The target is a CopG domain protein from Halothiobacillus, annotated as DNA-binding, and the sequence used here may be just one domain of it. The binding site combines a short β-strand, the loops on either side and nearby helices. The binder is an 87-residue minibinder. All structures and binding outcomes here are computational estimates, and none has been measured.

Target sequence: MTGIDTSELKHVSLRLSPLGERILRQYTARRGDVARVVDTALQFILQDDRAYQLTLFPRDHSGDIDLFTTSVRLRAQQHQEVTKLCQHLGVSLSVFIEAALIEADARGRLITTRNRI

Starting binder: SEEYIKIPLRNLNDDDDVVIKSATSYVSDENGNEVAELEYTDDDDDDKLARVKRSKLTEPGGIYIARVTLEYSNGSTATYKILIKIR

Structure prediction before any mutation:
Amino acid sequence: MTGIDTSELKHVSLRLSPLGERILRQYTARRGDVARVVDTALQFILQDDRAYQLTLFPRDHSGDIDLFTTSVRLRAQQHQEVTKLCQHLGVSLSVFIEAALIEADARGRLITTRNRI
Amino acid sequence: SEEYIKIPLRNLNDDDDVVIKSATSYVSDENGNEVAELEYTDDDDDDKLARVKRSKLTEPGGIYIARVTLEYSNGSTATYKILIKIR
């Protein structure tokens, strides 16, 4: 049982590279799927007992010229935990969430909800 | 025997004639406390590897941050960060 108040959600504006967008679209069939896919990726990064290494590059040092903008609502506790970690890492939530999507995709941890019909 | 966590170094330079000359890093816990140093090793031909002793990362399931600074053969540098989660 989580102790999380599921009624409390935090809005996050995401700016994703073409790679991050492609991964996100691979696992979403409708707008509502974005939050679930991002939540899955973050749970893998934060909660999975598997060892991993995640390489992070801040975008303010190089030009990402074509960013895809979207938004997601995150559970408040997850948002707080990610925000704190991003502060220590010196990266934006977008950079961190994109890295989480890339790693979770590479590890086969994302689940598609595409219509099978 | 000493167990290591291997950290593959990435050559971020697009010029094929530019190679990684050295790498330095400190590994910190999630609160910013430095807990280990990166040990540089030459593991395979042109591939450069760094490593950190597993015994320095003592918190089970812990999250650590390596701040890697590369020096290239042309004198330029690059810095990136690695989030390391252990069992």
């Amino acid at each position: 049982m989580t102790g999380i108040d599921t009624s409390e959600l935090k809005h996050v504006s995401l700016r994703l590279s073409p790679l991050g967008e492609r991964i996100l679209r691979q696992y979403t069939a409708r707008r509502g799927d974005v939050a679930r896919v991002v939540d899955t990726a973050l749970q893998f990064i934060l909660q999975d007992d598997r060892a991993y290494q995640l390489t992070l590059f801040p975008r303010d040092h190089s030009g990402d010229i074509d960013l895809f903008t979207t938004s997601v609502r995150l559970r408040a506790q997850q948002h707080q935990e990610v925000t704190k970690l991003c502060q220590h890492l010196g990266v934006s939530l977008s950079v961190f969430i994109e890295a989480a999507l890339i790693e979770a995709d590479a590890r086969g941890r994302l689940i598609t909800t595409r219509n099978r019909i | 025997s000493e167990e290591y966590i291997k950290i593959p170094l990435r050559n971020l330079n697009d010029d094929d004639d530019v190679v990684i000359k050295s790498a330095t890093s400190y590994v910190s816990d999630e609160n910013g406390n430095e807990v280990a140093e990166l040990e540089y090793t030459d593991d395979d031909d042109d591939d450069k590897l760094a490593r950190v002793k597993r015994s320095k990362l003592t918190e089970p399931g812990g999250i650590y941050i390596a701040r890697v600074t590369l020096e290239y053969s042309n004198g330029s540098t690059a810095t990136y960060k690695i989030l390391i989660k252990i069992r």

The binder's seventh strand pairs with the target's strand: binder Lys81, Leu83 and Lys85 form backbone hydrogen bonds with target Leu56, Leu54 and Tyr52, respectively. Side chains alternate between the faces of a strand, so binder Leu83 points toward target Tyr52, Leu89 and Phe96, while binder Tyr80 and Ile84 meet target Thr55, Phe57 and Gln53. Every mutation below is in the binder, and each variant is compared with the current lead, initially this starting design.

The first variant combines p.Ile65Asp, p.Tyr80Trp, p.Lys81Glu and p.Leu83Val, and the model finds it less likely to bind. It has no reliable pose, so only the old contacts can guide us. Binder Ile65, Lys81 and Leu83 all lay against target Leu89. Acidic groups and a shorter valine probably suit that nonpolar surface poorly, though no single mutation can be blamed.

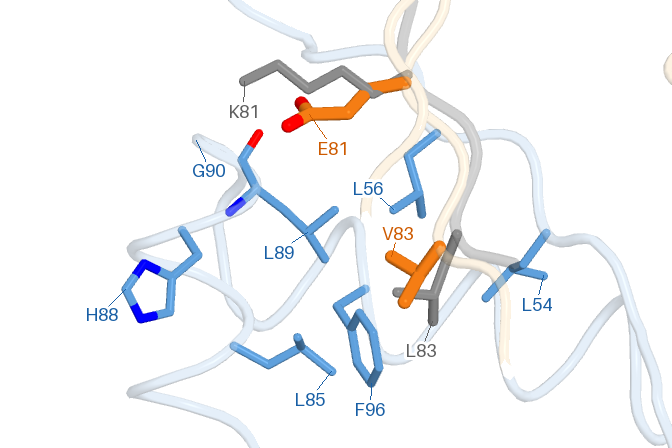
The p.Leu83Val and p.Lys81Glu mutations, laid onto the earlier pose near target Leu54, Leu89 and Phe96, with old side chains gray, new ones orange and target residues blue. These views use one predicted model apiece and draw its polar contacts as dashes; the text follows the consensus of the predictions, so the two can differ.

With p.Ile84Leu alone, binding becomes more likely by the model. Leucine rests against target Gln53 just as isoleucine did, and neighboring binder Lys85 gains a hydrogen bond to the backbone of target Leu46. Moving the side chain's branch farther from the backbone may let the strand settle better. This variant becomes the current lead.

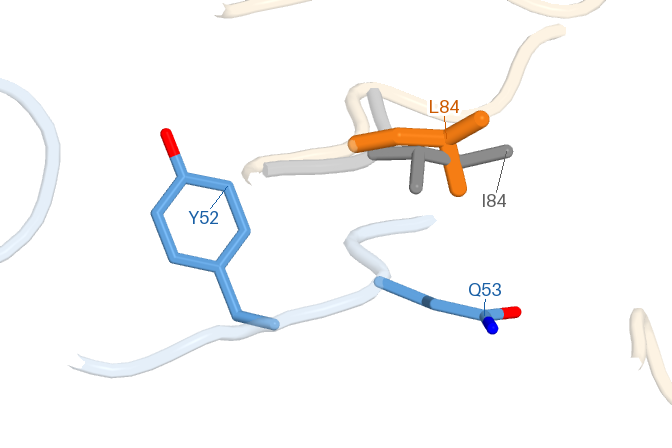
The p.Ile84Leu mutation beside target Tyr52 and Gln53.

Adding p.Glu30Met and p.Arg87Asp gives a variant predicted to be less likely to bind. Binder position 30 trades a backbone hydrogen bond with target His88 for packing against target Leu85, while position 87 still only grazes the target. Hydrogen bonds from binder Asn31 to target Lys84 and from binder Lys85 to target Leu46 also disappear, perhaps outweighing the new packing.

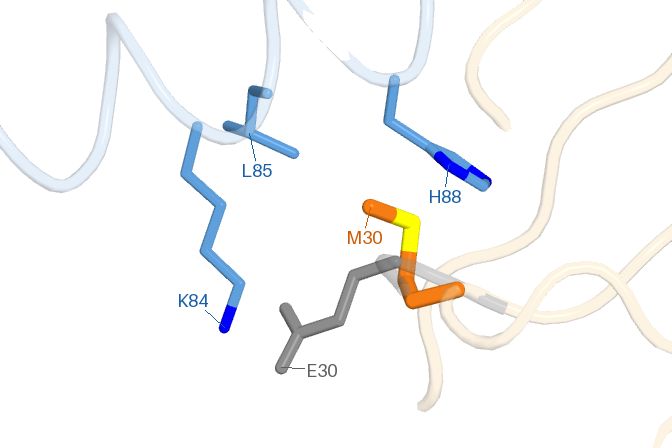
The p.Glu30Met mutation near target Lys84, Leu85 and His88.

Next come p.Glu30Thr, p.Ile63Asn, p.Leu83Ile and p.Lys85Leu, which together make binding far less likely in the model. No dependable pose emerges. Binder Leu83 had nestled among target Tyr52, Leu54 and Phe96, where isoleucine's different shape may fit badly. At binder position 85, leucine lacks the amino group that lysine can offer to the backbone of target Leu46 and Asp48.

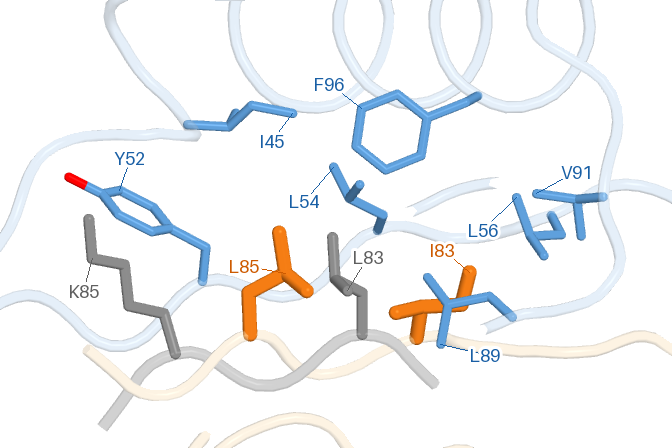
The p.Leu83Ile and p.Lys85Leu mutations with target Tyr52, Leu54 and Phe96.

The pair p.Ile7Val and p.Ile82Val is less likely to bind, by the model. Binder position 7 remains at the fringe of target Gln53, and Val82 touches target Thr55 as well as Gln53. Binder Arg10 also gains contact with target Phe57, so the contacts do not explain the decline.

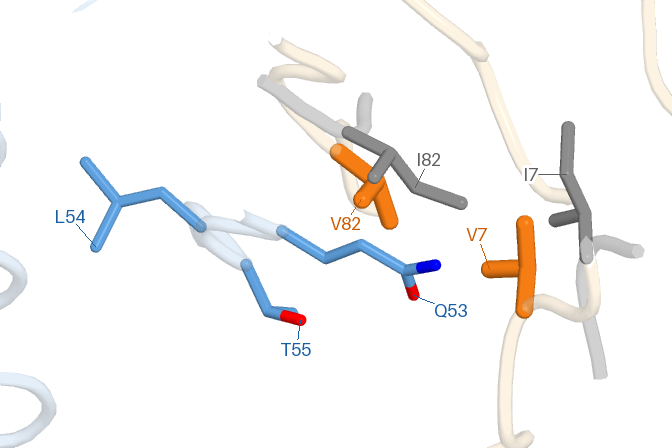
The p.Ile82Val and p.Ile7Val mutations near target Gln53, Leu54 and Thr55.

A variant carrying p.Glu30Gly, p.Ile63Gln, p.Tyr80Lys and p.Leu83Ala has a much lower predicted chance of binding. The model cannot place it with confidence. Alanine would leave space where binder Leu83 met the target's hydrophobic patch, and lysine lacks the flat ring that binder Tyr80 laid against target Thr55 and Phe57.

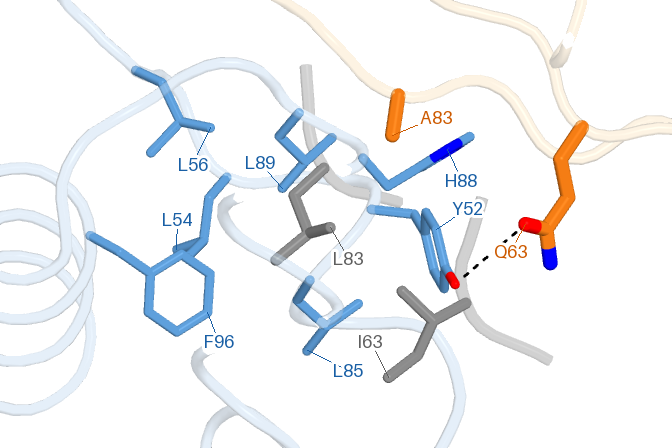
The p.Leu83Ala and p.Ile63Gln mutations near target Tyr52, Leu54, Leu89 and Phe96.

On its own, p.Pro8Arg makes binding less likely in the model. Proline only brushed target Gln53, whereas arginine makes a backbone hydrogen bond with it. However, binder Tyr80 leaves target Phe57, and binder Asn31 and Lys85 lose their hydrogen bonds to target Lys84 and Asp48. The local gain seems to cost more elsewhere.

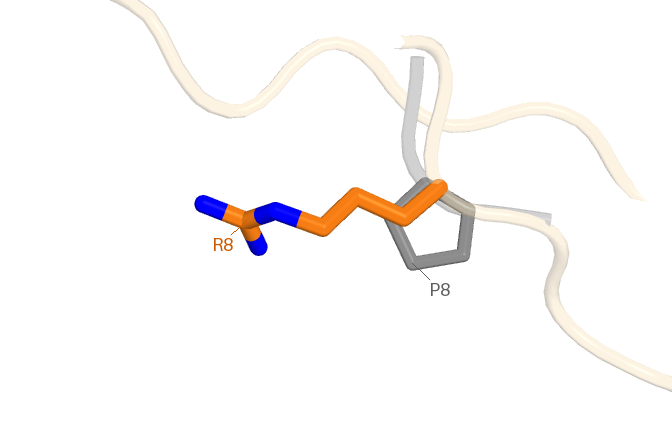
The p.Pro8Arg mutation, with the old binder laid onto the new pose and no target residue close enough to be drawn.

Combining p.Pro8Asn, p.Glu30Tyr, p.Asn31Tyr and p.Leu83Lys leaves the binder far less likely to bind, according to the model. Again the pose is uncertain. Burying a charge among target Tyr52, Leu54 and Phe96 is a plausible cause, although the tyrosines also replace binder residues that hydrogen-bonded to target His88 and Lys84.

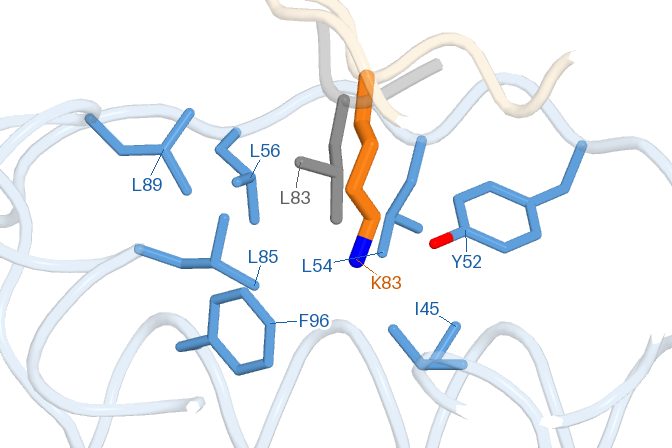
The p.Leu83Lys mutation, laid onto the earlier pose among target Tyr52, Leu54 and Phe96.

For p.Pro8Arg, p.Leu12Phe, p.Glu30Met and p.Ala78Ile together, the model makes binding far more likely. Binder Arg8 now lies along target Gln53, hydrogen-bonds to it and forms a salt bridge with target Glu103, despite the like charge of target Arg107 nearby. Binder Phe12 covers target Thr55 as well as Phe57, and Ile78 reaches Phe57 where alanine made no steady contact. Binder Met30 keeps the backbone hydrogen bond with target His88 and adds packing there.

Some contacts go, including binder Ile65 against target His88, but broader nonpolar coverage probably compensates. Arg8 and Met30 each appeared in a less favored variant earlier, so their value may depend on their company. All four mutations pass into the current lead.

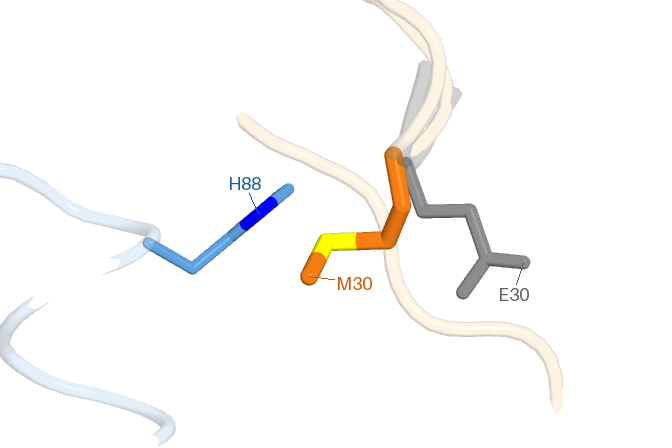
The p.Glu30Met mutation beside target His88, with the old binder laid onto the new pose.

With p.Phe12Pro, p.Ile63Val, p.Tyr80Arg and p.Ile82Ser, the computed likelihood of binding falls steeply. No trustworthy pose remains. The variant removes both binder rings that covered target Thr55 and Phe57, and puts a small polar serine where isoleucine met target Gln53, probably stripping much of the packing from this face.

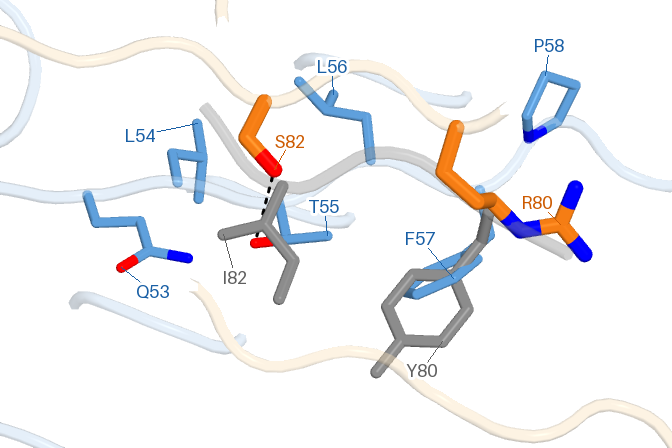
The p.Ile82Ser and p.Tyr80Arg mutations along target Gln53, Thr55, Phe57 and Pro58.

The single mutation p.Phe12Ser is less likely to bind, by the model. Serine still touches target Phe57 but no longer reaches Thr55, and binder Arg8 stops packing against target Gln53. New contacts from binder Arg10 to target Phe57 and binder Arg87 to target Asp49 do not make up the difference, which suggests the large ring is useful.

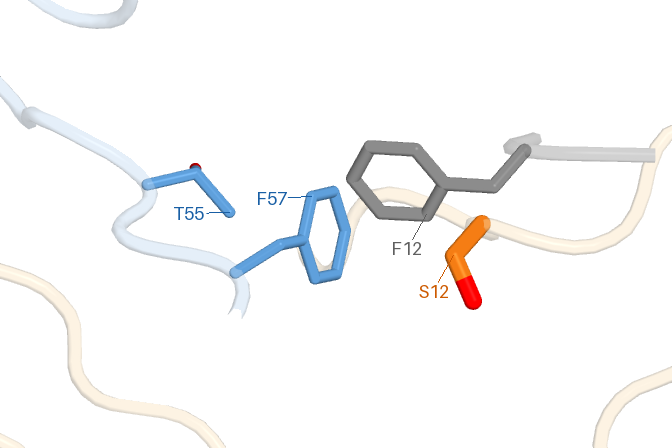
The p.Phe12Ser mutation beside target Thr55 and Phe57.

Introducing p.Arg8Leu, p.Lys81Tyr, p.Leu84Lys and p.Lys85Ile makes predicted binding much less likely. The model settles on no clear pose. Leucine cannot keep binder Arg8's salt bridge to target Glu103. The other mutations alter the pairing strand, where binder Lys81 had also hydrogen-bonded to the backbone of target Leu89, so several losses may combine.

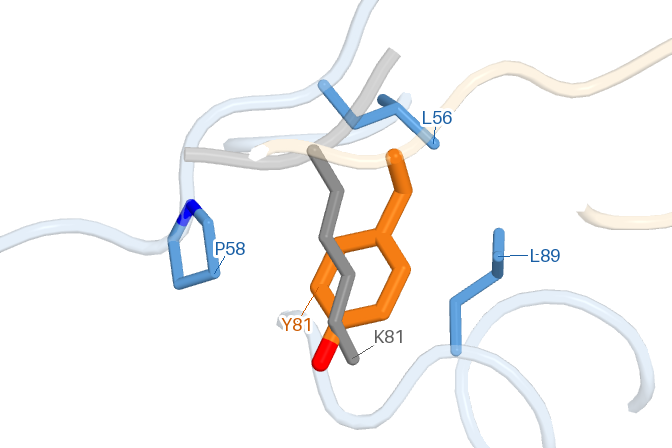
The p.Lys81Tyr mutation near target Leu56, Pro58 and Leu89.

The variant with p.Ile5Val and p.Arg87Asp is more likely to bind, by the model. Binder position 5 only skims target Gln53 before and after, while Asp87 forms a hydrogen bond to the backbone of target Ala51, which arginine hardly touched. That bond may secure the strand's end, although Asp87 made no such bond in its earlier setting and is not tested alone. Both mutations join the current lead.

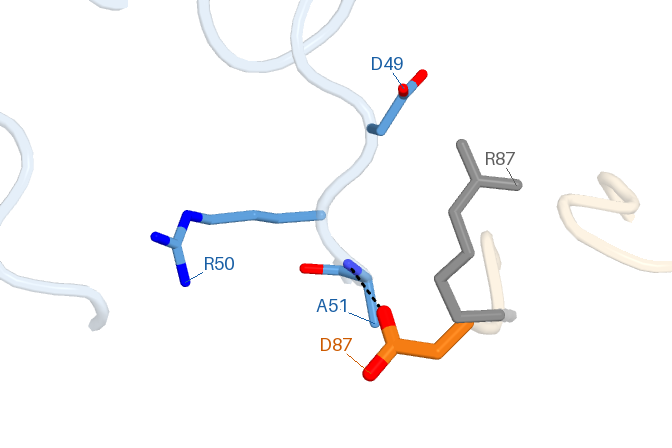
The p.Arg87Asp mutation beside target Asp49, Arg50 and Ala51.

Together, p.Arg10Met, p.Thr79Phe, p.Tyr80Leu and p.Ile86Trp sharply lower the modelled likelihood of binding. Binder Met10 gains contact with target Thr55, but the new rings at 79 and 86 stay peripheral. Binder Leu80 meets target Phe57 instead of Thr55 and Pro58, which binder Phe12 also loses, and binder Lys6 gives up its hydrogen bond with target Gln53. Tyr80 may therefore help organize this patch.

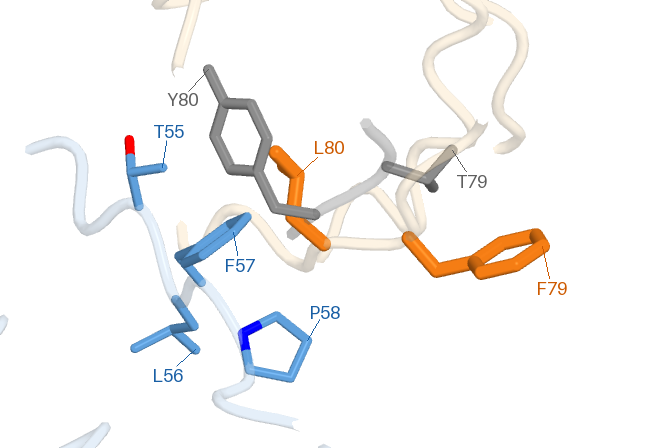
The p.Tyr80Leu and p.Thr79Phe mutations near target Thr55, Phe57 and Pro58.

The model rates p.Ile7Val, p.Phe12Leu, p.Leu84Ile and p.Asp87Arg, taken together, far less likely to bind. Binder positions 7 and 84 keep their contacts, but Leu12 misses target Thr55 and Arg87 lacks the bond to target Ala51. Binder Arg8, though unchanged, loses its hold on target Gln53 and Glu103. Three of these mutations restore starting residues and plausibly undo earlier gains.

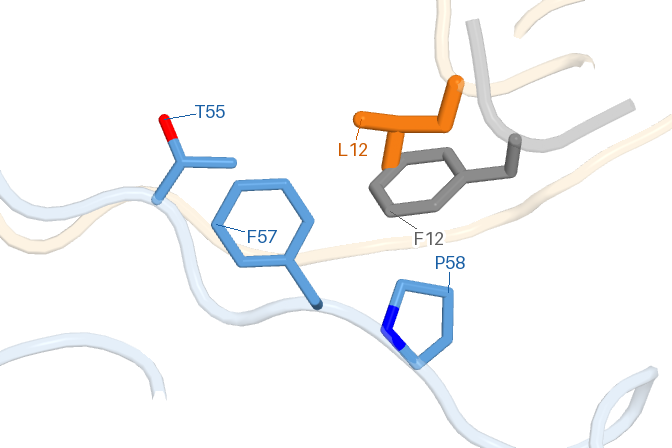
The p.Phe12Leu mutation beside target Thr55, Phe57 and Pro58.

After p.Ile63Leu, the binder is about as likely to bind as before, by the model. Either side chain just grazes target Tyr52, and a new contact between binder Arg10 and target Ile102 brings no evident benefit. The current lead keeps Ile63.

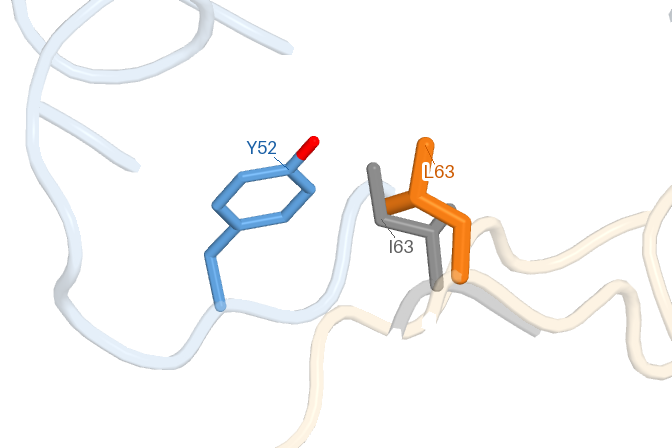
The p.Ile63Leu mutation near target Tyr52.

Pairing p.Ile82Val with p.Leu84Ile makes binding far less likely in the model. Both binder residues still touch target Gln53, while binder Arg8 loses its packing there but gains a hydrogen bond to that residue's backbone. The fit around Gln53 may be sensitive to shape, though these small shifts do not explain so large a drop.

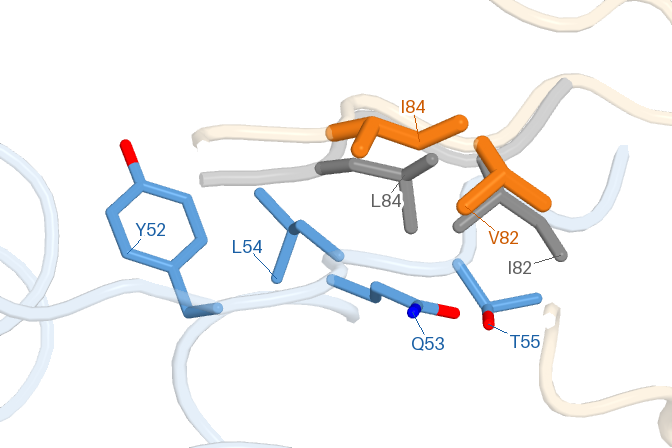
The p.Ile82Val and p.Leu84Ile mutations along target Tyr52, Gln53 and Thr55.

The best design overall carries p.Ile5Val, p.Pro8Arg, p.Leu12Phe, p.Glu30Met, p.Ala78Ile, p.Ile84Leu and p.Arg87Asp. By the model, it is far more likely to bind than the starting design, and its interface is confidently predicted.

Final binder: SEEYVKIRLRNFNDDDDVVIKSATSYVSDMNGNEVAELEYTDDDDDDKLARVKRSKLTEPGGIYIARVTLEYSNGSTITYKILLKID

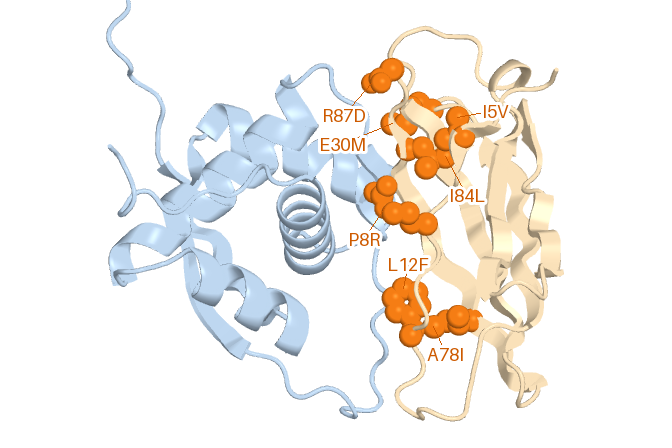
The whole final complex, with the target pale blue, the binder pale orange and side chains that differ from the start as orange spheres.

The predictions favor a binder that pairs a strand with target Tyr52, Leu54 and Leu56 through positions 85, 83 and 81. On one face, they favor leucine at binder 83 against target Tyr52, Leu54 and Leu89, flanked by lysines that can reach target backbone groups, with Ile65 beside target Leu89 and Met30 against target His88. On the other, they favor binder Ile82 and Leu84 around target Gln53, and binder Phe12, Tyr80 and Ile78 over the patch formed by target Thr55, Phe57 and Pro58. In this setting, binder Arg8 and Asp87 add polar links to target Glu103 and Ala51.

The predictions argue against shrinking the rings at binder 12 and 80, putting small or charged residues on the hydrophobic patches, and assuming that leucine, isoleucine and valine are interchangeable along the pairing strand. The preferences for Leu84 and Phe12 have support from single mutations, while most of the others are inferred from combinations.